# A minibinder on a methionine-rich face of propanoyl-CoA C-acyltransferase

The surface that this binder covered on bacterial propanoyl-CoA C-acyltransferase was built from two helical stretches, with a short strand and loops between them. Methionines made up much of it, interspersed with polar and charged side chains. The binder, a helical protein of 87 residues, lay against it with its first two helices.

Target sequence, possibly a single domain of the enzyme: MTFQDINDRIATMAAQKGGLGVSFKFAFPEGIIVVKNDGTVTNENEEADCTISATVENFSKVMSGDLNPMMAVMTGKIKISGDMSVAMKLQNLL

Starting binder: SNLPSVGELFYLVQDLLEKNPPPFPSPYESESVYARIFMAFAEAFEEAEKAKSKKEKRKIAKKLISILSKIFDKYPPKIPFKSLINS

Backbone model:
Amino acid sequence: MTFQDINDRIATMAAQKGGLGVSFKFAFPEGIIVVKNDGTVTNENEEADCTISATVENFSKVMSGDLNPMMAVMTGKIKISGDMSVAMKLQNLL
Amino acid sequence: SNLPSVGELFYLVQDLLEKNPPPFPSPYESESVYARIFMAFAEAFEEAEKAKSKKEKRKIAKKLISILSKIFDKYPPKIPFKSLINS
């Protein structure tokens, strides 16, 4: 998957949910994806309640099932900052 | 020396496992152990969110450290876990 593929998939999931009441930032070397409280998506580097950082490669492996998300988090392949309780729950829903 | 918060402890353990992981006998065992550690943190973060005092949060962190210590006693990382929580 590319950065744009990830962005499109996140935007689709955010539109289906209609907003989560919290904001998420997905930070990759290639770019930033911010899902705002209301479910709208921007690529501007804005503040968010929870930030998830990874390479596109590692995040793609998690989404495809090739990398266990719990293992990815605990080994530092996915780094989390901000509201950890929400981040932990969201990872289980991907 | 202050007791790390659940959040500080998460970063310390993540860095430990990234750079100095335990030598696991199999990929199955490593996945199982990492899942146990993740779930311990997930529960601790959820409890800390509900905590109403610094004393409650400290109690949650102590409980988490006890759980992690038991796991790392069986699967020791290359740098001792307890050396991270004494600084």
């Amino acid at each position: 998957m590319t950065f744009q593929d990830i962005n499109d998939r996140i935007a689709t999931m955010a539109a289906q949910k209609g907003g989560l009441g919290v904001s998420f930032k997905f930070a990759f070397p290639e770019g930033i994806i911010v899902v705002k409280n209301d479910g709208t998506v921007t690529n501007e580097n804005e503040e968010a309640d929870c930030t998830i950082s990874a390479t596109v490669e590692n995040f793609s492996k998690v989404m495809s099932g090739d990398l266990n998300p719990m293992m990815a988090v605990m080994t530092g392949k996915i780094k989390i900052s901000g509201d950890m309780s929400v981040a932990m729950k969201l990872q289980n829903l991907l | 020396s202050n007791l790390p918060s659940v959040g500080e402890l998460f970063y310390l353990v993540q860095d430990l496992l990234e750079k100095n992981p335990p030598p696991f006998p199999s990929p199955y065992e490593s996945e199982s152990v990492y899942a146990r550690i993740f779930m311990a943190f997930a529960e601790a973060f959820e409890e800390a969110e509900k905590a109403k005092s610094k004393k409650e949060k400290r109690k949650i962190a102590k409980k988490l450290i006890s759980i992690l210590s038991k796991i790392f006693d069986k699967y020791p990382p290359k740098i001792p876990f307890k050396s991270l929580i004494n600084s």

All structures were computed, and the effect of each change was judged from how a prediction model rated the interface, with nothing measured. Each mutant was made from the reference, meaning the best design up to that point, and a change was carried forward only if it improved on that design.

## Helix 2 against Met74 and Met88

The first mutant carried Phe41→Trp, in the binder's helix 2, where the phenyl ring had rested on the target's Met74. The change likely made for a looser binder than the reference, according to the prediction. The indole lay against the target's Met84 and Met88 instead, while binder Phe10 lost touch with Met88 and binder Phe38 with both Val73 and Met88. The larger ring seems to have found room at the expense of its aromatic neighbours.

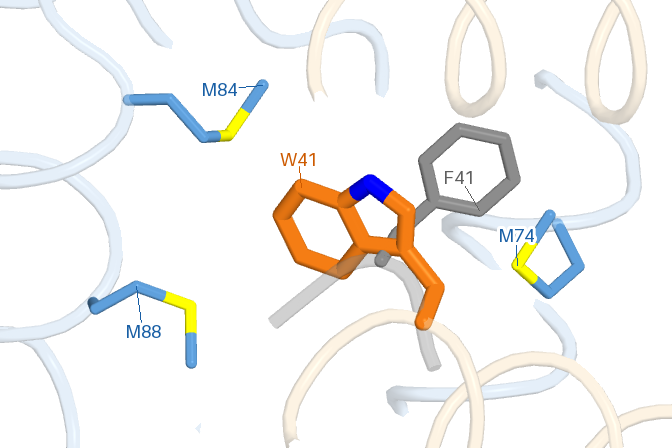
Phe41→Trp, with the old side chain in gray, the new one in orange and the target's Met74, Met84 and Met88 in blue. Here and below, any dashes link polar atoms that lie close in one sampled model; the text goes by what most predictions agree on, which may be fewer bonds.

Next door, Ala42→Ile enlarged a residue that sat against the target's Met88. Were the binder to take on this change, the expected result would be a loss of binding. Despite its size, the isoleucine only grazed Met88, and binder Phe45 came away from target Ser85. A β-branched side chain probably fitted poorly where a methyl group had let the helix approach closely.

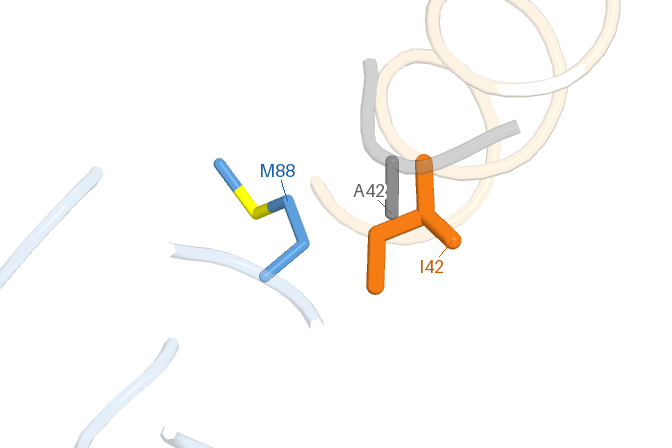
Ala42→Ile beside the target's Met88.

## Around Lys79 and the target helix from Met70 to Thr75

In helix 1, Glu18→Phe replaced a glutamate that leaned on the target's Thr75 and formed a salt bridge with its Lys79. Introduced into this binder, the change was a large setback for predicted binding. The mutant could not be placed on the target with any certainty, so there were no new contacts to read. Losing the charge pair was a plausible cause, though the bulk of the ring may have contributed.

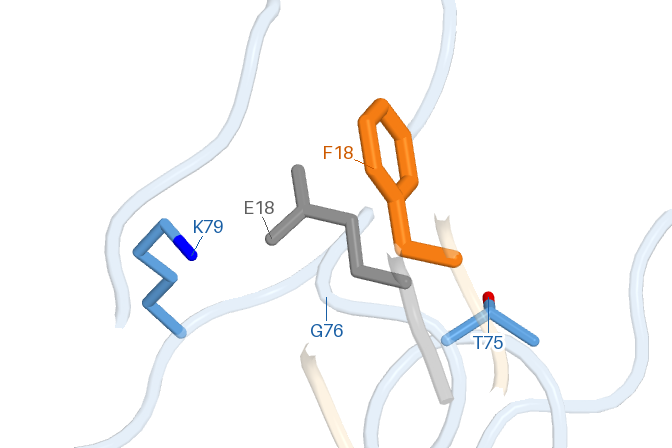
Glu18→Phe with the target's Thr75, Gly76 and Lys79.

Met39→Ser shortened a helix 2 side chain that had lain against the target's Met70. The computed effect was a looser hold on the target, and no reliable binding arrangement emerged. Two flexible methionines can mould to each other, and a small polar serine presumably could not supply that nonpolar surface.

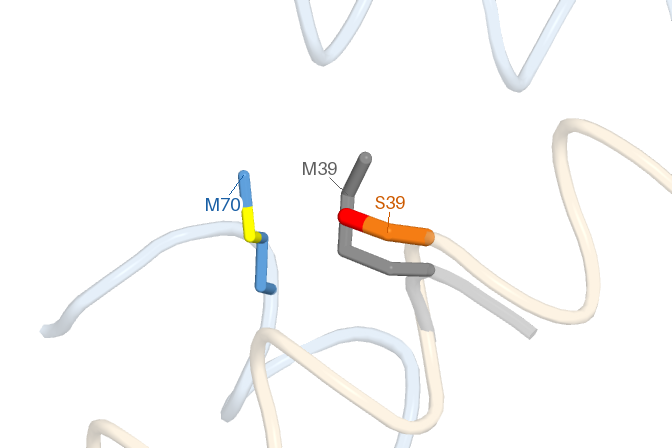
Met39→Ser beside the target's Met70.

Earlier in the same helix, Glu31→Ala trimmed a residue in contact with the target's Asn68 and Met71. Per the model, binding moved downward from the reference. Alanine no longer reached Asn68 and only brushed Met71. This suggested that the position benefited from length, with methylenes to lie along the methionine and a polar tip near the asparagine.

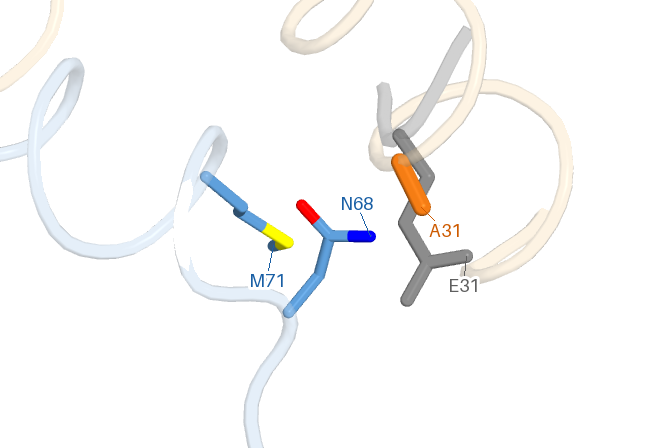
Glu31→Ala with the target's Asn68 and Met71.

Ser30→Phe altered the adjacent binder residue, which had made only glancing contact with the target's Met71. The mutant was predicted to be a looser binder than the reference, and its position on the target was uncertain. Aromatic rings often pair well with methionine, but a rigid, bulky one may have been hard to accommodate at this end of the helix.

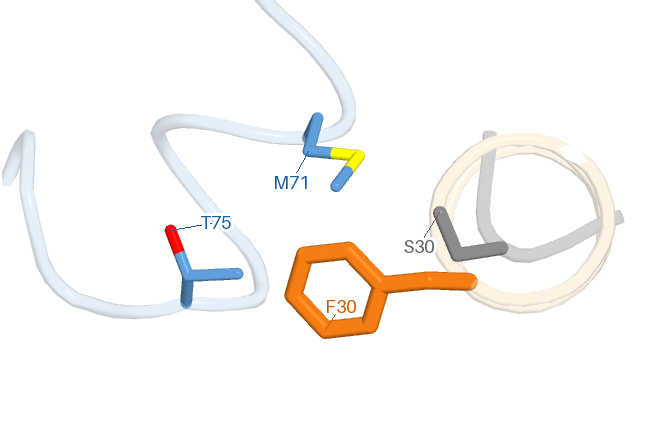
Ser30→Phe with the target's Met71 and Thr75.

Back in helix 1, Val13→Phe put a ring where valine had scarcely reached the target's Met74. With this change, the binder would be expected to suffer a large loss of binding. The model found no convincing way to seat it. Binder Phe10, Leu17 and several helix 2 residues already surrounded Met74, so another ring probably overcrowded the cluster.

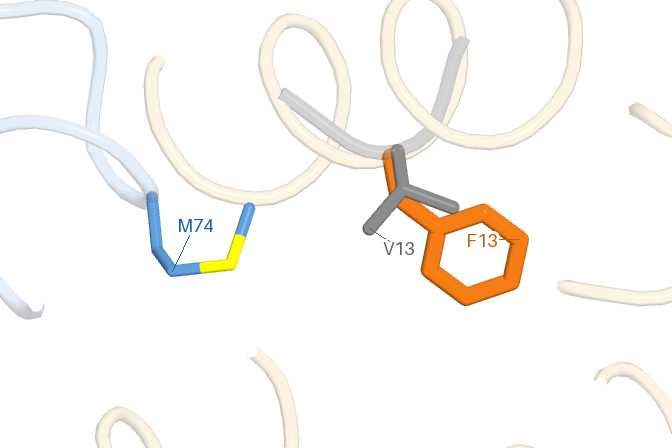
Val13→Phe beside the target's Met74.

## Helix 3 and the edges of the interface

Ile67→Val removed a single carbon from a residue in the binder's helix 3 that had no consistent contact with the target. The change was neutral for predicted binding, and the starting design remained the reference. Valine stayed clear of the target too, which probably explains why so small a trim went unnoticed.

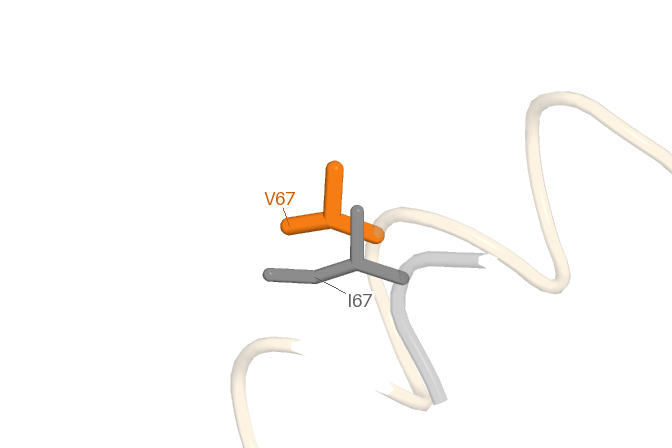
Ile67→Val, with no target residue near enough to be drawn.

Ser30→Glu returned to the helix 2 serine that just skimmed the target's Met71. The modelled hold on the target became tighter, and this mutant became the reference. Glutamate made fuller contact with Met71, although binder Tyr11 no longer rested on target Met84. Since phenylalanine had fared worse here, added size alone was not the explanation. More likely, a slender, flexible chain could lie along the methionine while leaving its charge in water.

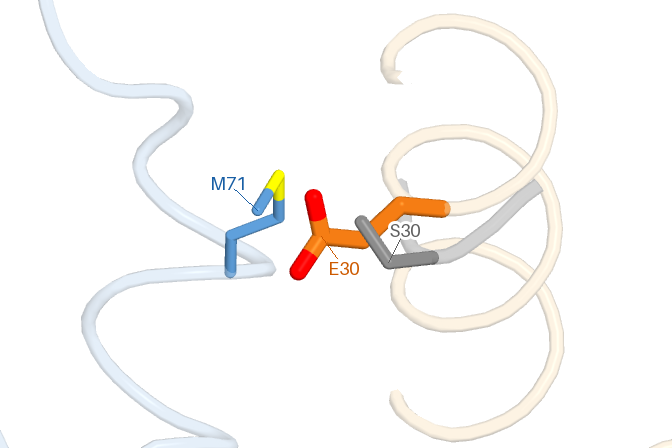
Ser30→Glu beside the target's Met71.

On that background, Glu18→Leu replaced the helix 1 glutamate that still paired with the target's Lys79. Computed binding fell far below that of the reference, and the geometry of the complex could not be trusted. Leucine is close to glutamate in size and comfortable in a helix. Together with the phenylalanine result, this pointed to the missing carboxylate more than to bulk.

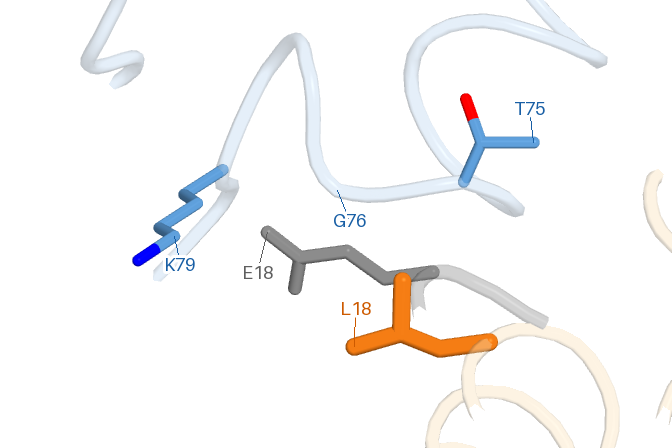
Glu18→Leu with the target's Thr75, Gly76 and Lys79.

At the far end of helix 2, Glu49→Asp shortened a residue that hydrogen-bonded to the target's Ser85 while sitting near the like charge of its Asp83. By the prediction, this likely made a tighter binder, and it joined Glu30 in the reference. Aspartate kept both the hydrogen bond and the acidic neighbour, while binder Phe10 traded target Met88 for Ile80. The shorter chain may have held the bond with less loss of freedom, but the contacts did not clearly explain the gain.

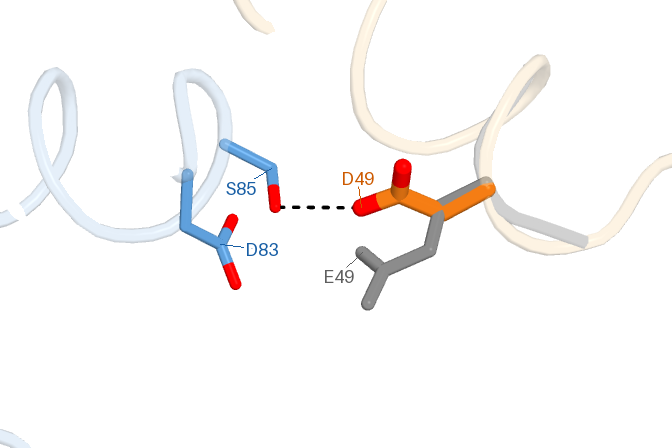
Glu49→Asp with the target's Asp83 and Ser85.

Ser69→Lys added a positive charge to the binder's helix 3, at a serine with no lasting contact with the target. Were the binder to adopt it, essentially no change in binding would be expected, and it was not kept. The lysine found no target partner either. Elsewhere, binder Gln14 picked up a hydrogen bond to the backbone of target Ile78, and binder Phe10 slipped off target Ile80, apparently with little net effect.

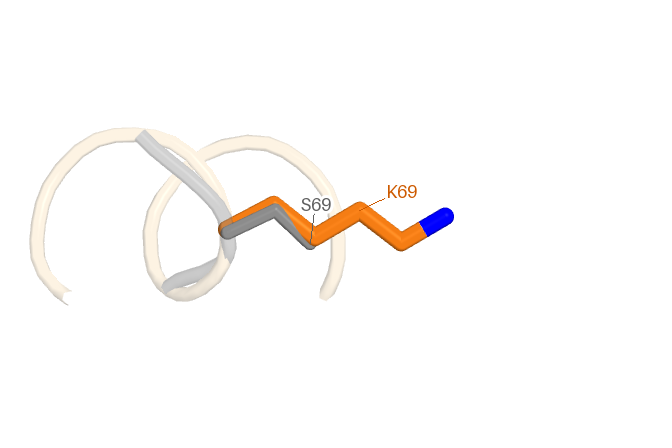
Ser69→Lys, with no target residue close enough to appear.

## Helix 1 along the stretch from Val73 to Met84

Gly7→Lys placed a long side chain early in helix 1, where glycine had made no regular contact with the target. Introduced into this binder, it improved predicted binding and was carried forward with Glu30 and Asp49. The lysine lay against the target's Met84, and the bond from binder Gln14 to the backbone of target Ile78 appeared again. No salt bridge formed at position 7, so the benefit probably came from lysine's methylenes covering the methionine, perhaps helped by a steadier helix.

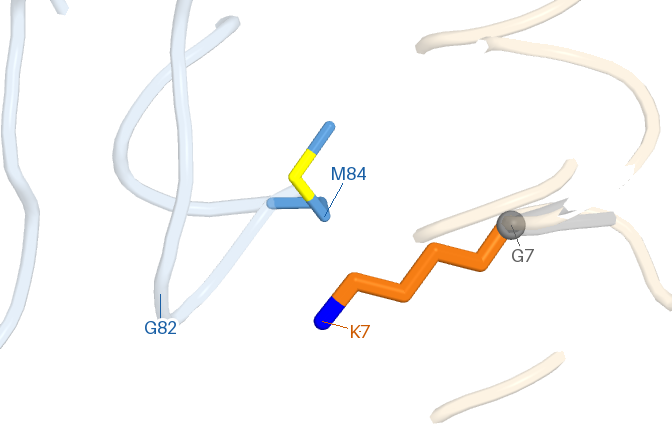
Gly7→Lys with the target's Gly82 and Met84.

Gln14→Phe replaced a binder residue that sat against the target's Gly76 and hydrogen-bonded to the backbone of its Val73 and Ile78. The predicted effect was a far looser hold, with no dependable placement of the binder. A phenyl ring cannot make those bonds, and it may also have been too large for a spot so close to the target's main chain.

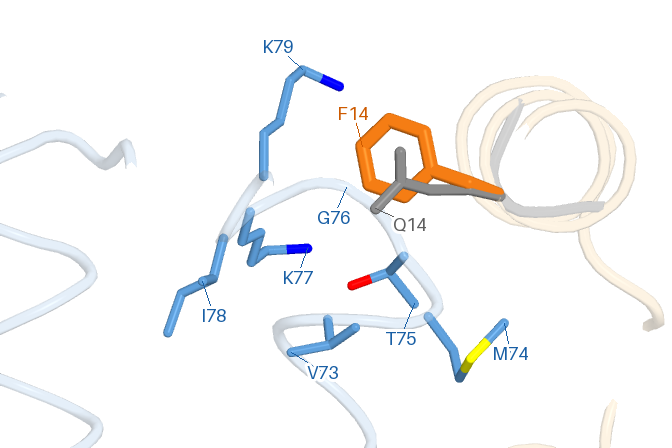
Gln14→Phe, laid onto the reference's pose, with the target's residues from Val73 through Lys79.

Gln14→Val exchanged the same glutamine, with its backbone bonds and its contact with target Gly76, for a small nonpolar residue. Per the model, binding moved neither appreciably up nor down, and glutamine stayed in the reference. Valine gave up the hydrogen bonds and settled against the target's Met74. Nonpolar contact could apparently stand in for those bonds, which made bulk the likelier problem with phenylalanine.

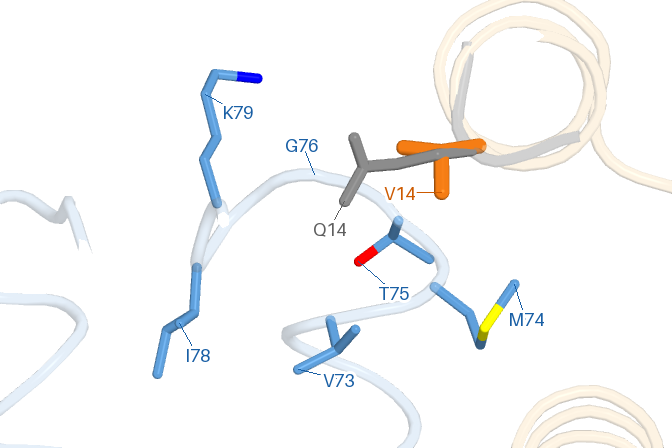
Gln14→Val among target residues including Val73, Met74, Gly76 and Ile78.

Lys7→Ala cut back the binder lysine that rested on the target's Met84. The model indicated a looser binder than the reference, so lysine was retained. Alanine made no persistent contact with the target, although binder Phe10 regained target Met88. Because alanine is an excellent helix former, the result argued that lysine's reach mattered, beyond any benefit of replacing glycine.

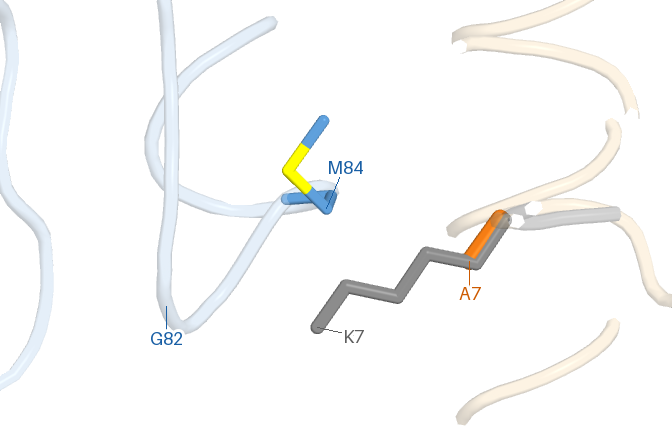
Lys7→Ala with the target's Gly82 and Met84.

## The interface as a whole

The best design of the series carried Gly7→Lys/Ser30→Glu/Glu49→Asp. It ranked far above the start in predicted binding, and its interface was modelled with confidence.

Final binder: SNLPSVKELFYLVQDLLEKNPPPFPSPYEEESVYARIFMAFAEAFEEADKAKSKKEKRKIAKKLISILSKIFDKYPPKIPFKSLINS

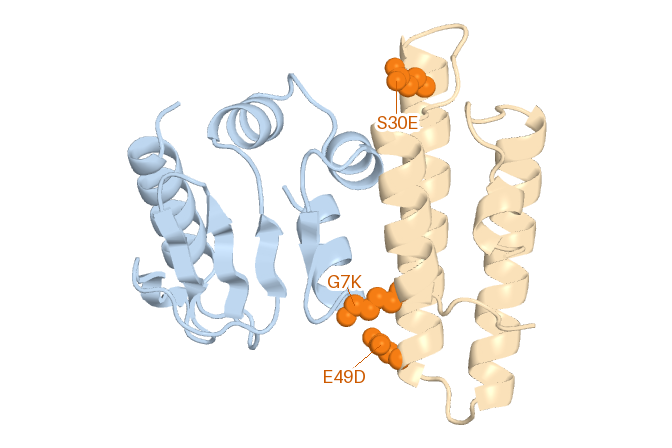
The whole final complex, with the target in pale blue, the binder in pale orange and the side chains that differ from the start as orange spheres.

The predictions favored a binder that covered the target's methionines with a closely fitted nonpolar core. In the final model, that core comprised binder Phe10, Leu17, Tyr34, Ile37, Phe38, Met39, Phe41, Ala42 and Phe45. Of these, only positions 39, 41 and 42 were varied, and each did better with its original residue. Around the core, the predictions favored long, flexible side chains that could lie along a methionine, with binder Lys7 on target Met84 and binder Glu30 and Glu31 on target Met71.

Among the polar contacts, the clearest preference was for binder Glu18 opposite target Lys79, and aspartate was preferred to glutamate at binder position 49, beside target Ser85. Binder position 14 accepted either glutamine or valine. The bond from binder Tyr11 to the backbone of target Ile80 and the salt bridge from binder Glu46 to target Lys89 went untested, and the two changes in helix 3 made little difference. The predictions argued against extra bulk at binder positions 13, 14, 41 and 42, a phenyl ring at 30, short side chains at 7, 31 and 39, and nonpolar replacements for the glutamate at 18.